# Tuning a nanobody against a bacterial PTS IIA subunit

The starting design is a 113-residue nanobody that sits against a bacterial PTS sugar transporter subunit IIA using all three CDR loops. Every structure and binding outcome described here is computed, not measured.

Target sequence: MLELNSRSKVEVLRELVDALCNSKVELDSDEVVRALLEREKLGSTGIGEGVAIPHAKVNGLKKVVGTFGRSTGGVDFDALDGMPVNLFFLLLAPADSAGEHLKALEKASKILKDPSLRERNIAAKSRDEVFKVMEEVDKKE

Starting nanobody: DVQLVESGGGLVQPGGSLRLSCAASESIESFYYMAWYRQGPGEQRELVAVIFGSGRINYADSVKGRFTISRDNAKNMVYLLMSNLRPEDTAVYYCNRNVFGPWGQGTQVTVSS

The predicted pose of the binder on its target:
């Protein structure tokens, strides 16, 4: 699990994108961060109770990819409940995907509603469940 | 797919009141949150109020003390009671349960003397 050191929305998105691009995805990280910030302008993805699901469509992807990060101290992410965000699920989708990434994000949101999934050990399990849902959506495409 | 339909907008004088309604096509008890947003002319969409499944509520600072969000689970309705309206409250108001969209047409509120 990635422990995040950032204190701001821009910094935390950069940190998450860098982690994703370092692992297995070759993307222009500056372009990805810009897309995420543009998406945030349409309405914060900090959905409350310490959870955010930053997401964007990006060029160069063939399937949905993502990463999970945690900030023990919390990040001011302009969340809907006005509280800091501790858990981040970054999700990137292919630019040509239709509404299917929205279905995956809705499923992820429901999984994250369970308070027990916010604990450290359960949060890791939640990340795996979210990625499994995303993989099923990609296969149907 | 869940459908959300906004209604109750209109023209009102400063200091007046309106109640907006948001009708959902299925049970709202399963929603993580229900929220009202607004978008004024040439402005970005902004959060106005949110009510979470737990019953917890948050308001934008600009509307605290003047607006009240509520829900009726039996009717699958979410409401926004707007009091002491000001010209800067003029906007199209949208209800939403998913920040990713899609967004409906909303309901226009115009506050003019």
């Amino acid at each position: 699990m990635l422990e995040l050191n950032s204190r701001s929305k821009v910094e935390v998105l950069r940190e998450l994108v860098d982690a994703l691009c370092n692992s297995k995805v070759e993307l222009d990280s500056d372009e990805v961060v810009r897309a995420l910030l543009e998406r945030e302008k349409l309405g914060s993805t900090g959905i409350g109770e310490g959870v955010a699901i930053p997401h964007a469509k990006v060029n160069g992807l063939k399937k949905v990819v993502g990463t999970f990060g945690r900030s023990t101290g919390g990040v001011d992410f302009d969340a809907l409940d006005g509280m800091p965000v501790n858990l981040f699920f970054l999700l990137l989708a292919p630019a040509d995907s239709a509404g299917e990434h929205l279905k995956a994000l809705e499923k992820a949101s429901k999984i994250l509603k369970d308070p027990s999934l916010r604990e450290r050990n359960i949060a890791a399990k939640s990340r795996d469940e979210v990625f499994k849902v995303m993989e099923e959506v990609d296969k149907k495409e | 797919d869940v459908q959300l339909v906004e209604s109750g907008g209109g023209l009102v004088q400063p200091g007046g009141s309106l109640r907006l309604s948001c009708a959902a096509s299925e049970s709202i008890e399963s929603f993580y949150y229900m929220a009202w947003y607004r978008q004024g002319p040439g402005e970005q969409r902004e959060l106005v109020a949110v009510i979470f499944g737990s019953g917890r509520i948050n308001y934008a600072d600009s509307v605290k003390g003047r607006f009240t969000i509520s829900r009726d689970n039996a009717k699958n309705m979410v409401y926004l009671l707007m009091s002491n309206l000001r010209p800067e409250d003029t906007a199209v108001y949208y209800c939403n349960r998913n920040v990713f969209g899609p967004w409906g047409q909303g309901t226009q509120v115009t506050v003019s003397s």

Numbering runs sequentially along each chain and follows no antibody scheme.

In the nanobody's CDR1, Y32 hydrogen-bonds to target E49 and rests against target K113, while Y33 touches target I47 and L80. Framework L47 and the CDR2 residues V50, F52, R56 and N58 gather around target L80 and D81. In CDR3, R97 forms a salt bridge with target E106, V99 meets target T45, and F100 lies among target I53, H55, L102 and L105.

Each design is compared with the baseline, the best design up to that point.

## CDR2 and the flanking aromatics

The predicted verdict on Y32H/V50Q/R56H is greatly reduced binding. No reliable pose emerges, so only the old contacts offer clues. Histidine is shorter than tyrosine and may not reach target E49 from position 32. Being mostly neutral, it is also a poor substitute for R56 in the salt bridge with target D81. V50Q, meanwhile, puts a polar amide beside hydrophobic target L80. Any of these could contribute.

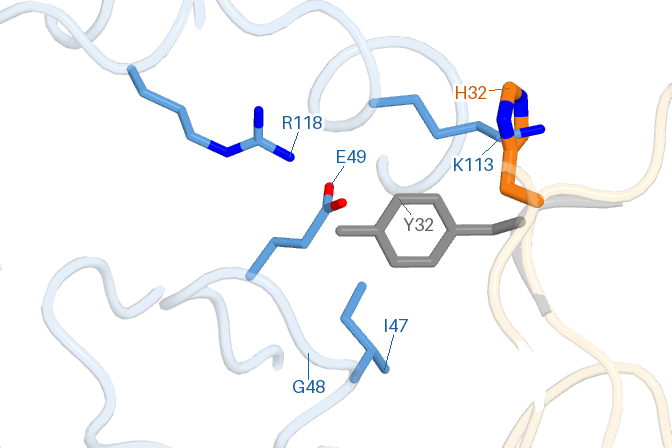
Y32H overlaid on the baseline pose, with the old side chain gray, the new one orange, and target residues including E49 and K113 blue. Each close-up shows one of several predicted models, with close polar atoms joined by dashes; the text counts only contacts that most of the models share.

Engineered into the baseline, F52Y/N58H/F100Y is predicted to tighten binding. Y52 keeps the contacts with target G48 and D81, trades target L80 for I47 and E49, and hydrogen-bonds to the I47 backbone. H58 stays against target D81 but loses the hydrogen bond to the target L80 backbone. Y100 gives up target I53, keeps H55, L102 and L105, and hydrogen-bonds to the backbone of target E106.

CDR1 gains contacts too: the E29 backbone bonds to target K113, S30 meets target K110, and Y32 reaches target V51. Tyrosine plausibly suits positions 52 and 100 because it keeps the ring and adds a polar group, although no single mutation can take the credit. All three are carried forward in the new baseline.

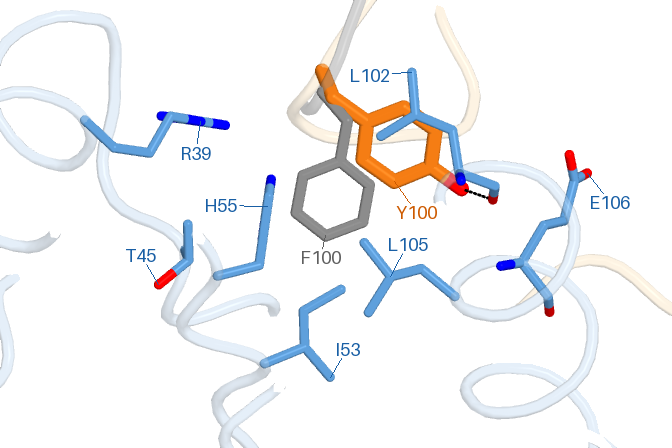
F100Y among target residues including I53, H55, L102, L105 and E106.

The S30G/S54R/Y100S variant is expected to bind much less strongly. G30 only grazes target K110 and K113. R54 replaces serine's hydrogen bond to target E49 with a salt bridge, but comes close to the like charge of target R118. S100 hydrogen-bonds to target R39 and H55, yet loses the ring's packing against target L102 and L105. The new polar contacts apparently cannot make up for the lost packing and possible repulsion.

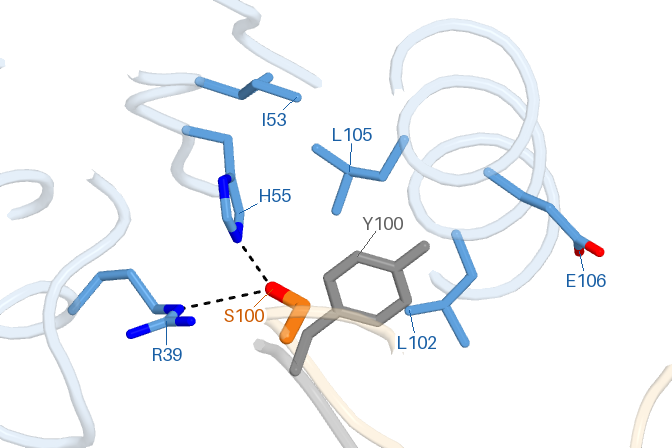
Y100S beside target R39, H55, L102 and L105.

For Y52R, the predicted outcome is a large loss of affinity. In the baseline, Y52 lies along target I47, G48 and E49, touches target D81 and bonds to the I47 backbone. The variant cannot be placed with confidence. Arginine might seem a good partner for two acidic residues, but the site appears to value the fit of a ring over an added positive charge.

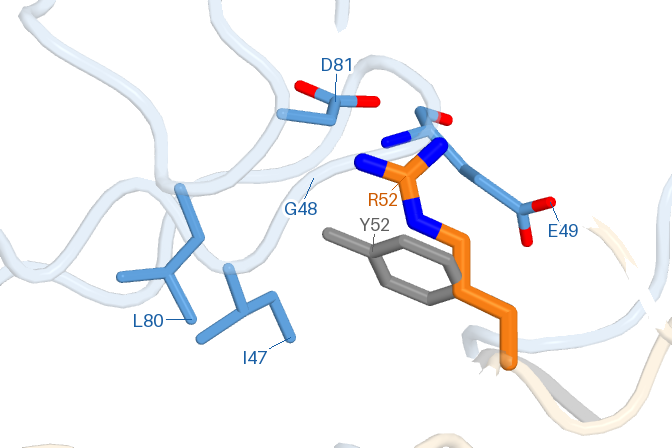
Y52R overlaid on the baseline pose, near target I47, G48, E49 and D81.

## CDR1 and its surroundings

For the binder carrying S30R/G53R/S54T, modelled association is strongly disfavored relative to the baseline. Its pose is uncertain, and each mutation carries a risk. S30R puts a positive charge where serine touched target K110. G53R adds bulk and charge where glycine just brushed target K113. S54T keeps a hydroxyl, but its branching could disturb the hydrogen bond to target E49.

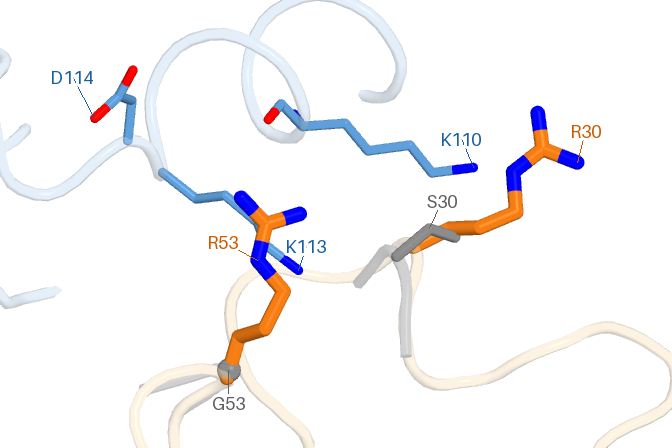
S30R and G53R overlaid on the baseline pose, near target K110, K113 and D114.

The computed verdict on Y32T is much weaker binding. The baseline's Y32 touches target I47, V51, S109, L112 and K113 and hydrogen-bonds to the backbone of target G48, bridging a loop and a helix. The variant has no dependable pose. Threonine also has a hydroxyl, but is probably too short to fill that space and make the same bond.

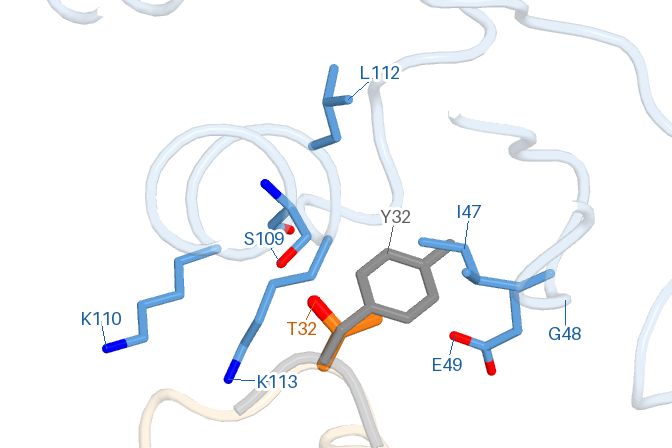
Y32T overlaid on the baseline pose, among target I47, G48, S109, L112 and K113.

Introduced into the baseline, Y33G is predicted to loosen binding sharply. Y33 covers target I47 and L80, and without its side chain no convincing complex emerges. Glycine likely leaves this hydrophobic pair less covered, and it may also make CDR1 more flexible right beside Y32.

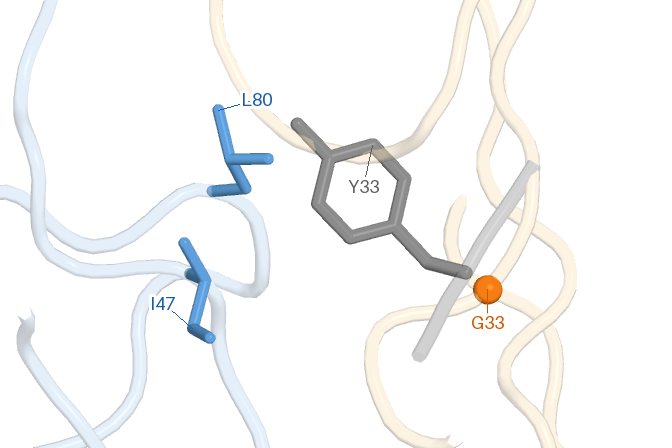
Y33G overlaid on the baseline pose, next to target I47 and L80.

## Contacts across the three loops

The S30F/R97L/Y100F variant is expected to bind far less strongly. Its own contacts are uncertain, but leucine cannot keep the R97 salt bridge to target E106, and phenylalanine lacks the Y100 hydroxyl, the likely partner of the E106 backbone. S30F also puts a large ring where a small residue met target K110. The loss cannot be assigned to any one of the three.

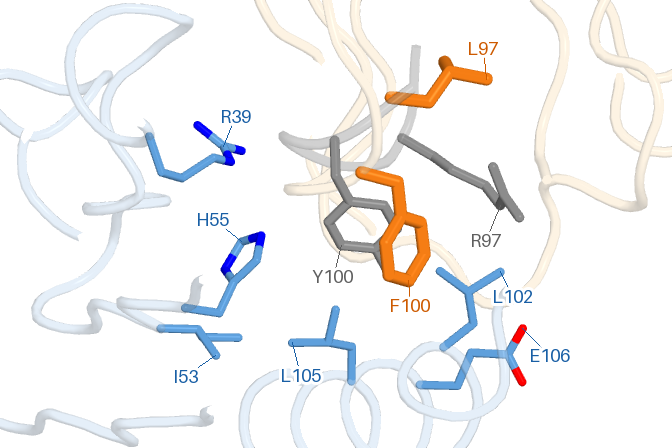
Y100F and R97L with target H55, L102, L105 and E106.

With F31Y/S54N/Y100L, the prediction is a steep drop in affinity. In the baseline, F31 leans on target K110, S54 bonds to target E49, and Y100 sits against target H55, L102 and L105. Leucine is hydrophobic but has neither tyrosine's flat face nor its hydroxyl, and the other two mutations alter size and hydrogen bonding. Without a trustworthy pose, these remain only possible causes.

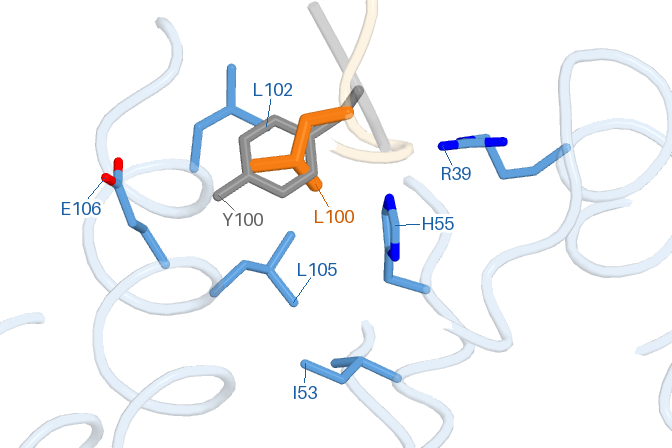
Y100L with target I53, H55, L102, L105 and E106.

For the binder carrying Y32L/Y52V/Y100F, computed association is far less favorable than for the baseline. The three tyrosines hydrogen-bond to the target backbone at G48, I47 and E106, respectively. All three replacements lack a hydroxyl, and two also lack a ring. No clear binding mode is found, suggesting that hydrophobic character alone is not enough across these sites.

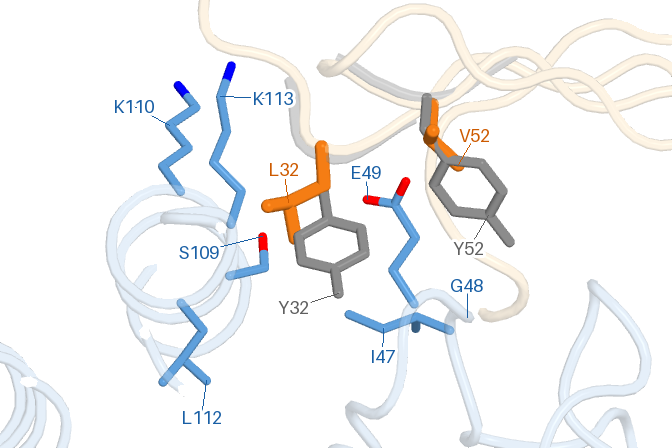
Y32L and Y52V overlaid on the baseline pose, near target I47, G48, E49, L112 and K113.

The predicted verdict on E29I/S30G/Y52R is a severe reduction in binding. The pose is again unresolved. E29 bonds to target K113 through its backbone, which isoleucine could in principle preserve, while S30G removes a side chain that touches target K110. Y52R was very damaging alone and may be enough to explain the result.

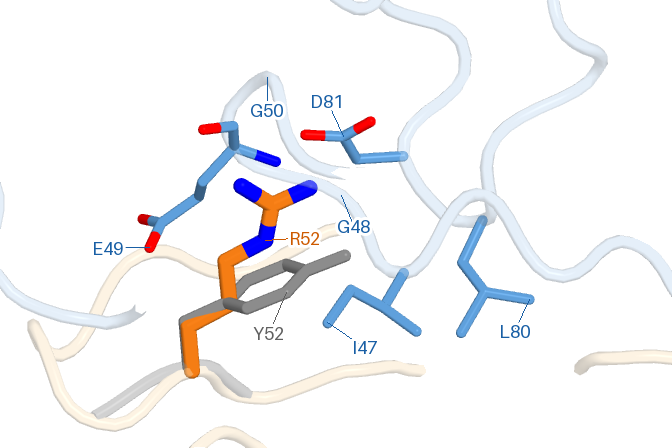
Y52R overlaid on the baseline pose, beside target I47, G48, E49, L80 and D81.

## Around target I47, L80 and E106

Built into the baseline, Y33F tightens predicted binding. F33 touches target I47 and L80 just as tyrosine did, so the contacts do not explain the gain. One possibility is that the hydroxyl, which had no hydrogen bond to the target, was costly to bury beside two hydrophobic residues. Y33F is carried forward, joining F52Y/N58H/F100Y in the baseline.

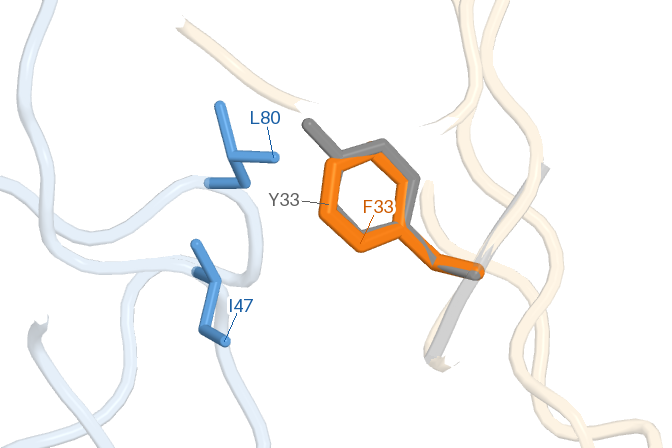
Y33F against target I47 and L80.

The F33Y/H58G/N98G variant is expected to bind much more weakly. H58G removes the side chain resting on target D81, and N98G changes a residue with only a glancing contact to target E106. The variant has no reliable pose. F33Y alone would simply restore the previous baseline, which did have one, so one or both glycines probably contribute, perhaps through lost packing or looser loops.

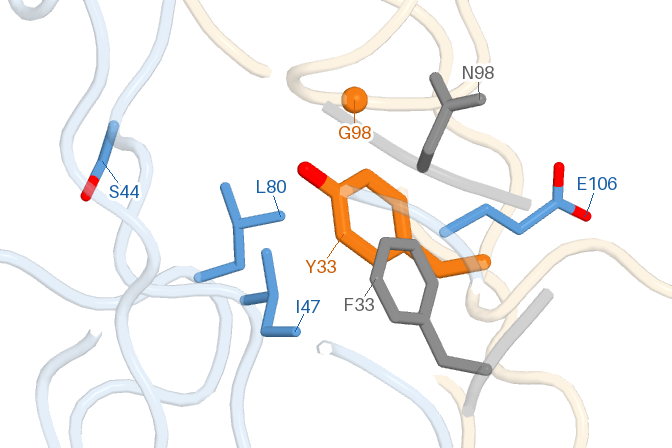
F33Y and N98G with target S44, I47, L80 and E106.

For R97N, the predicted outcome is a loss of affinity. R97 lies against target E106 and forms a salt bridge with it, whereas the shorter, neutral N97 makes no lasting target contact. Nearby, V99 gains a contact with target I53, but Y100 loses a hydrogen bond that it makes to the backbone of target L102 in this baseline. Arginine's reach and charge appear useful, although the modelled complex survives without them.

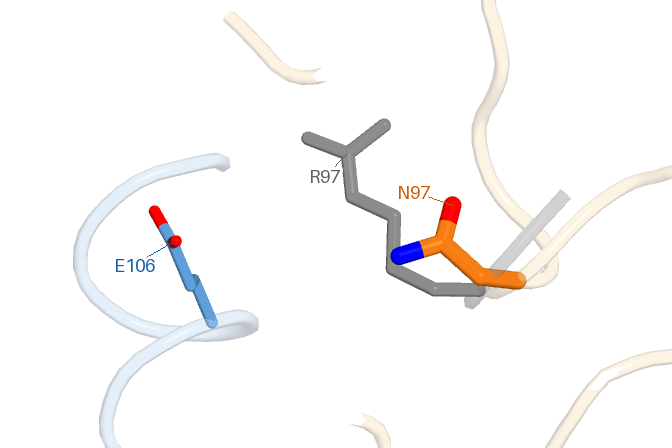
R97N opposite target E106.

For the binder carrying Y32N, modelled association is heavily disfavored relative to the baseline. The variant cannot be positioned reliably. Asparagine can form hydrogen bonds, but is unlikely to span target I47, V51, S109, L112 and K113 while reaching the G48 backbone. As with threonine, a small polar side chain seems unable to stand in for the ring.

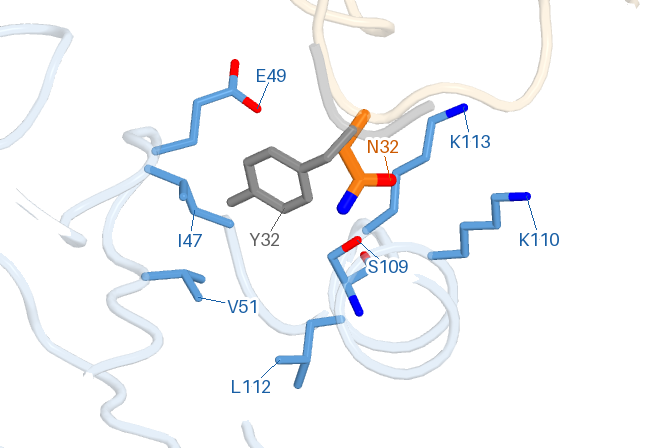
Y32N overlaid on the baseline pose, among target I47, V51, S109, L112 and K113.

The computed verdict on Y52K is greatly reduced binding. No credible pose is found, even though acidic target E49 and D81 border this position. Lysine's flexible chain probably cannot reproduce tyrosine's broad contact with target I47, G48 and E49. This matches the result for arginine, and the baseline stands.

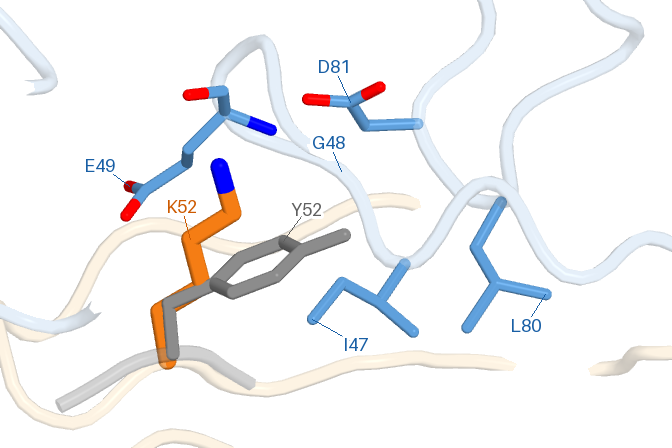
Y52K overlaid on the baseline pose, near target I47, G48, E49 and D81.

## The whole interface

The best design is Y33F/F52Y/N58H/F100Y. It is predicted to bind far better than the starting nanobody, and its interface is modelled with moderate confidence.

Final nanobody: DVQLVESGGGLVQPGGSLRLSCAASESIESFYFMAWYRQGPGEQRELVAVIYGSGRIHYADSVKGRFTISRDNAKNMVYLLMSNLRPEDTAVYYCNRNVYGPWGQGTQVTVSS

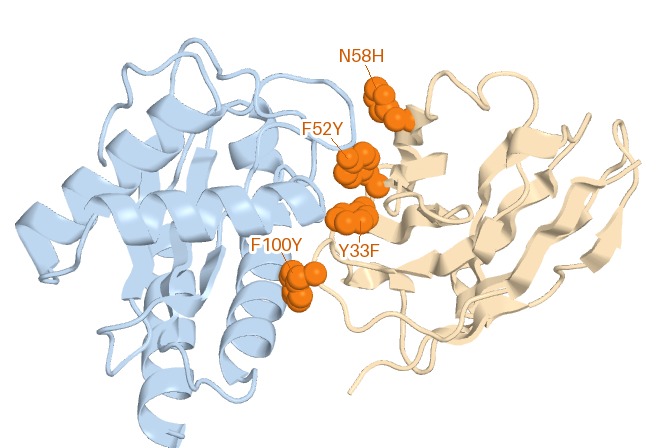
The final complex, with the target pale blue, the nanobody pale orange, and side chains that differ from the start as orange spheres.

The predictions favor a binder with aromatic side chains at four positions. Tyrosine suits 32, 52 and 100, where packing comes with a hydrogen bond to the target backbone. Y32 bridges the target's I47 loop and the helix bearing L112, Y52 follows that same loop, and Y100 covers target H55, L102 and L105. The evidence for Y100 is less direct, since that position only changed alongside others. At position 33, facing hydrophobic target I47 and L80, phenylalanine is preferred.

Around these rings, the predictions favor keeping R97 paired with target E106. The final model also has salt bridges from R56 to target E49 and D81 and from E26 to target K110, a hydrogen bond from S54 to target E49, and H58 against target D81, though none of these is tested alone.

The predictions argue against small polar residues at 32, glycine at 33, positive side chains at 52 and asparagine at 97. Combined mutations add more tentative warnings against arginines near target K110, K113 and R118, and against trimming other contact residues to glycine. Overall, they favor well-fitted rings, with a hydroxyl where the target offers it a partner.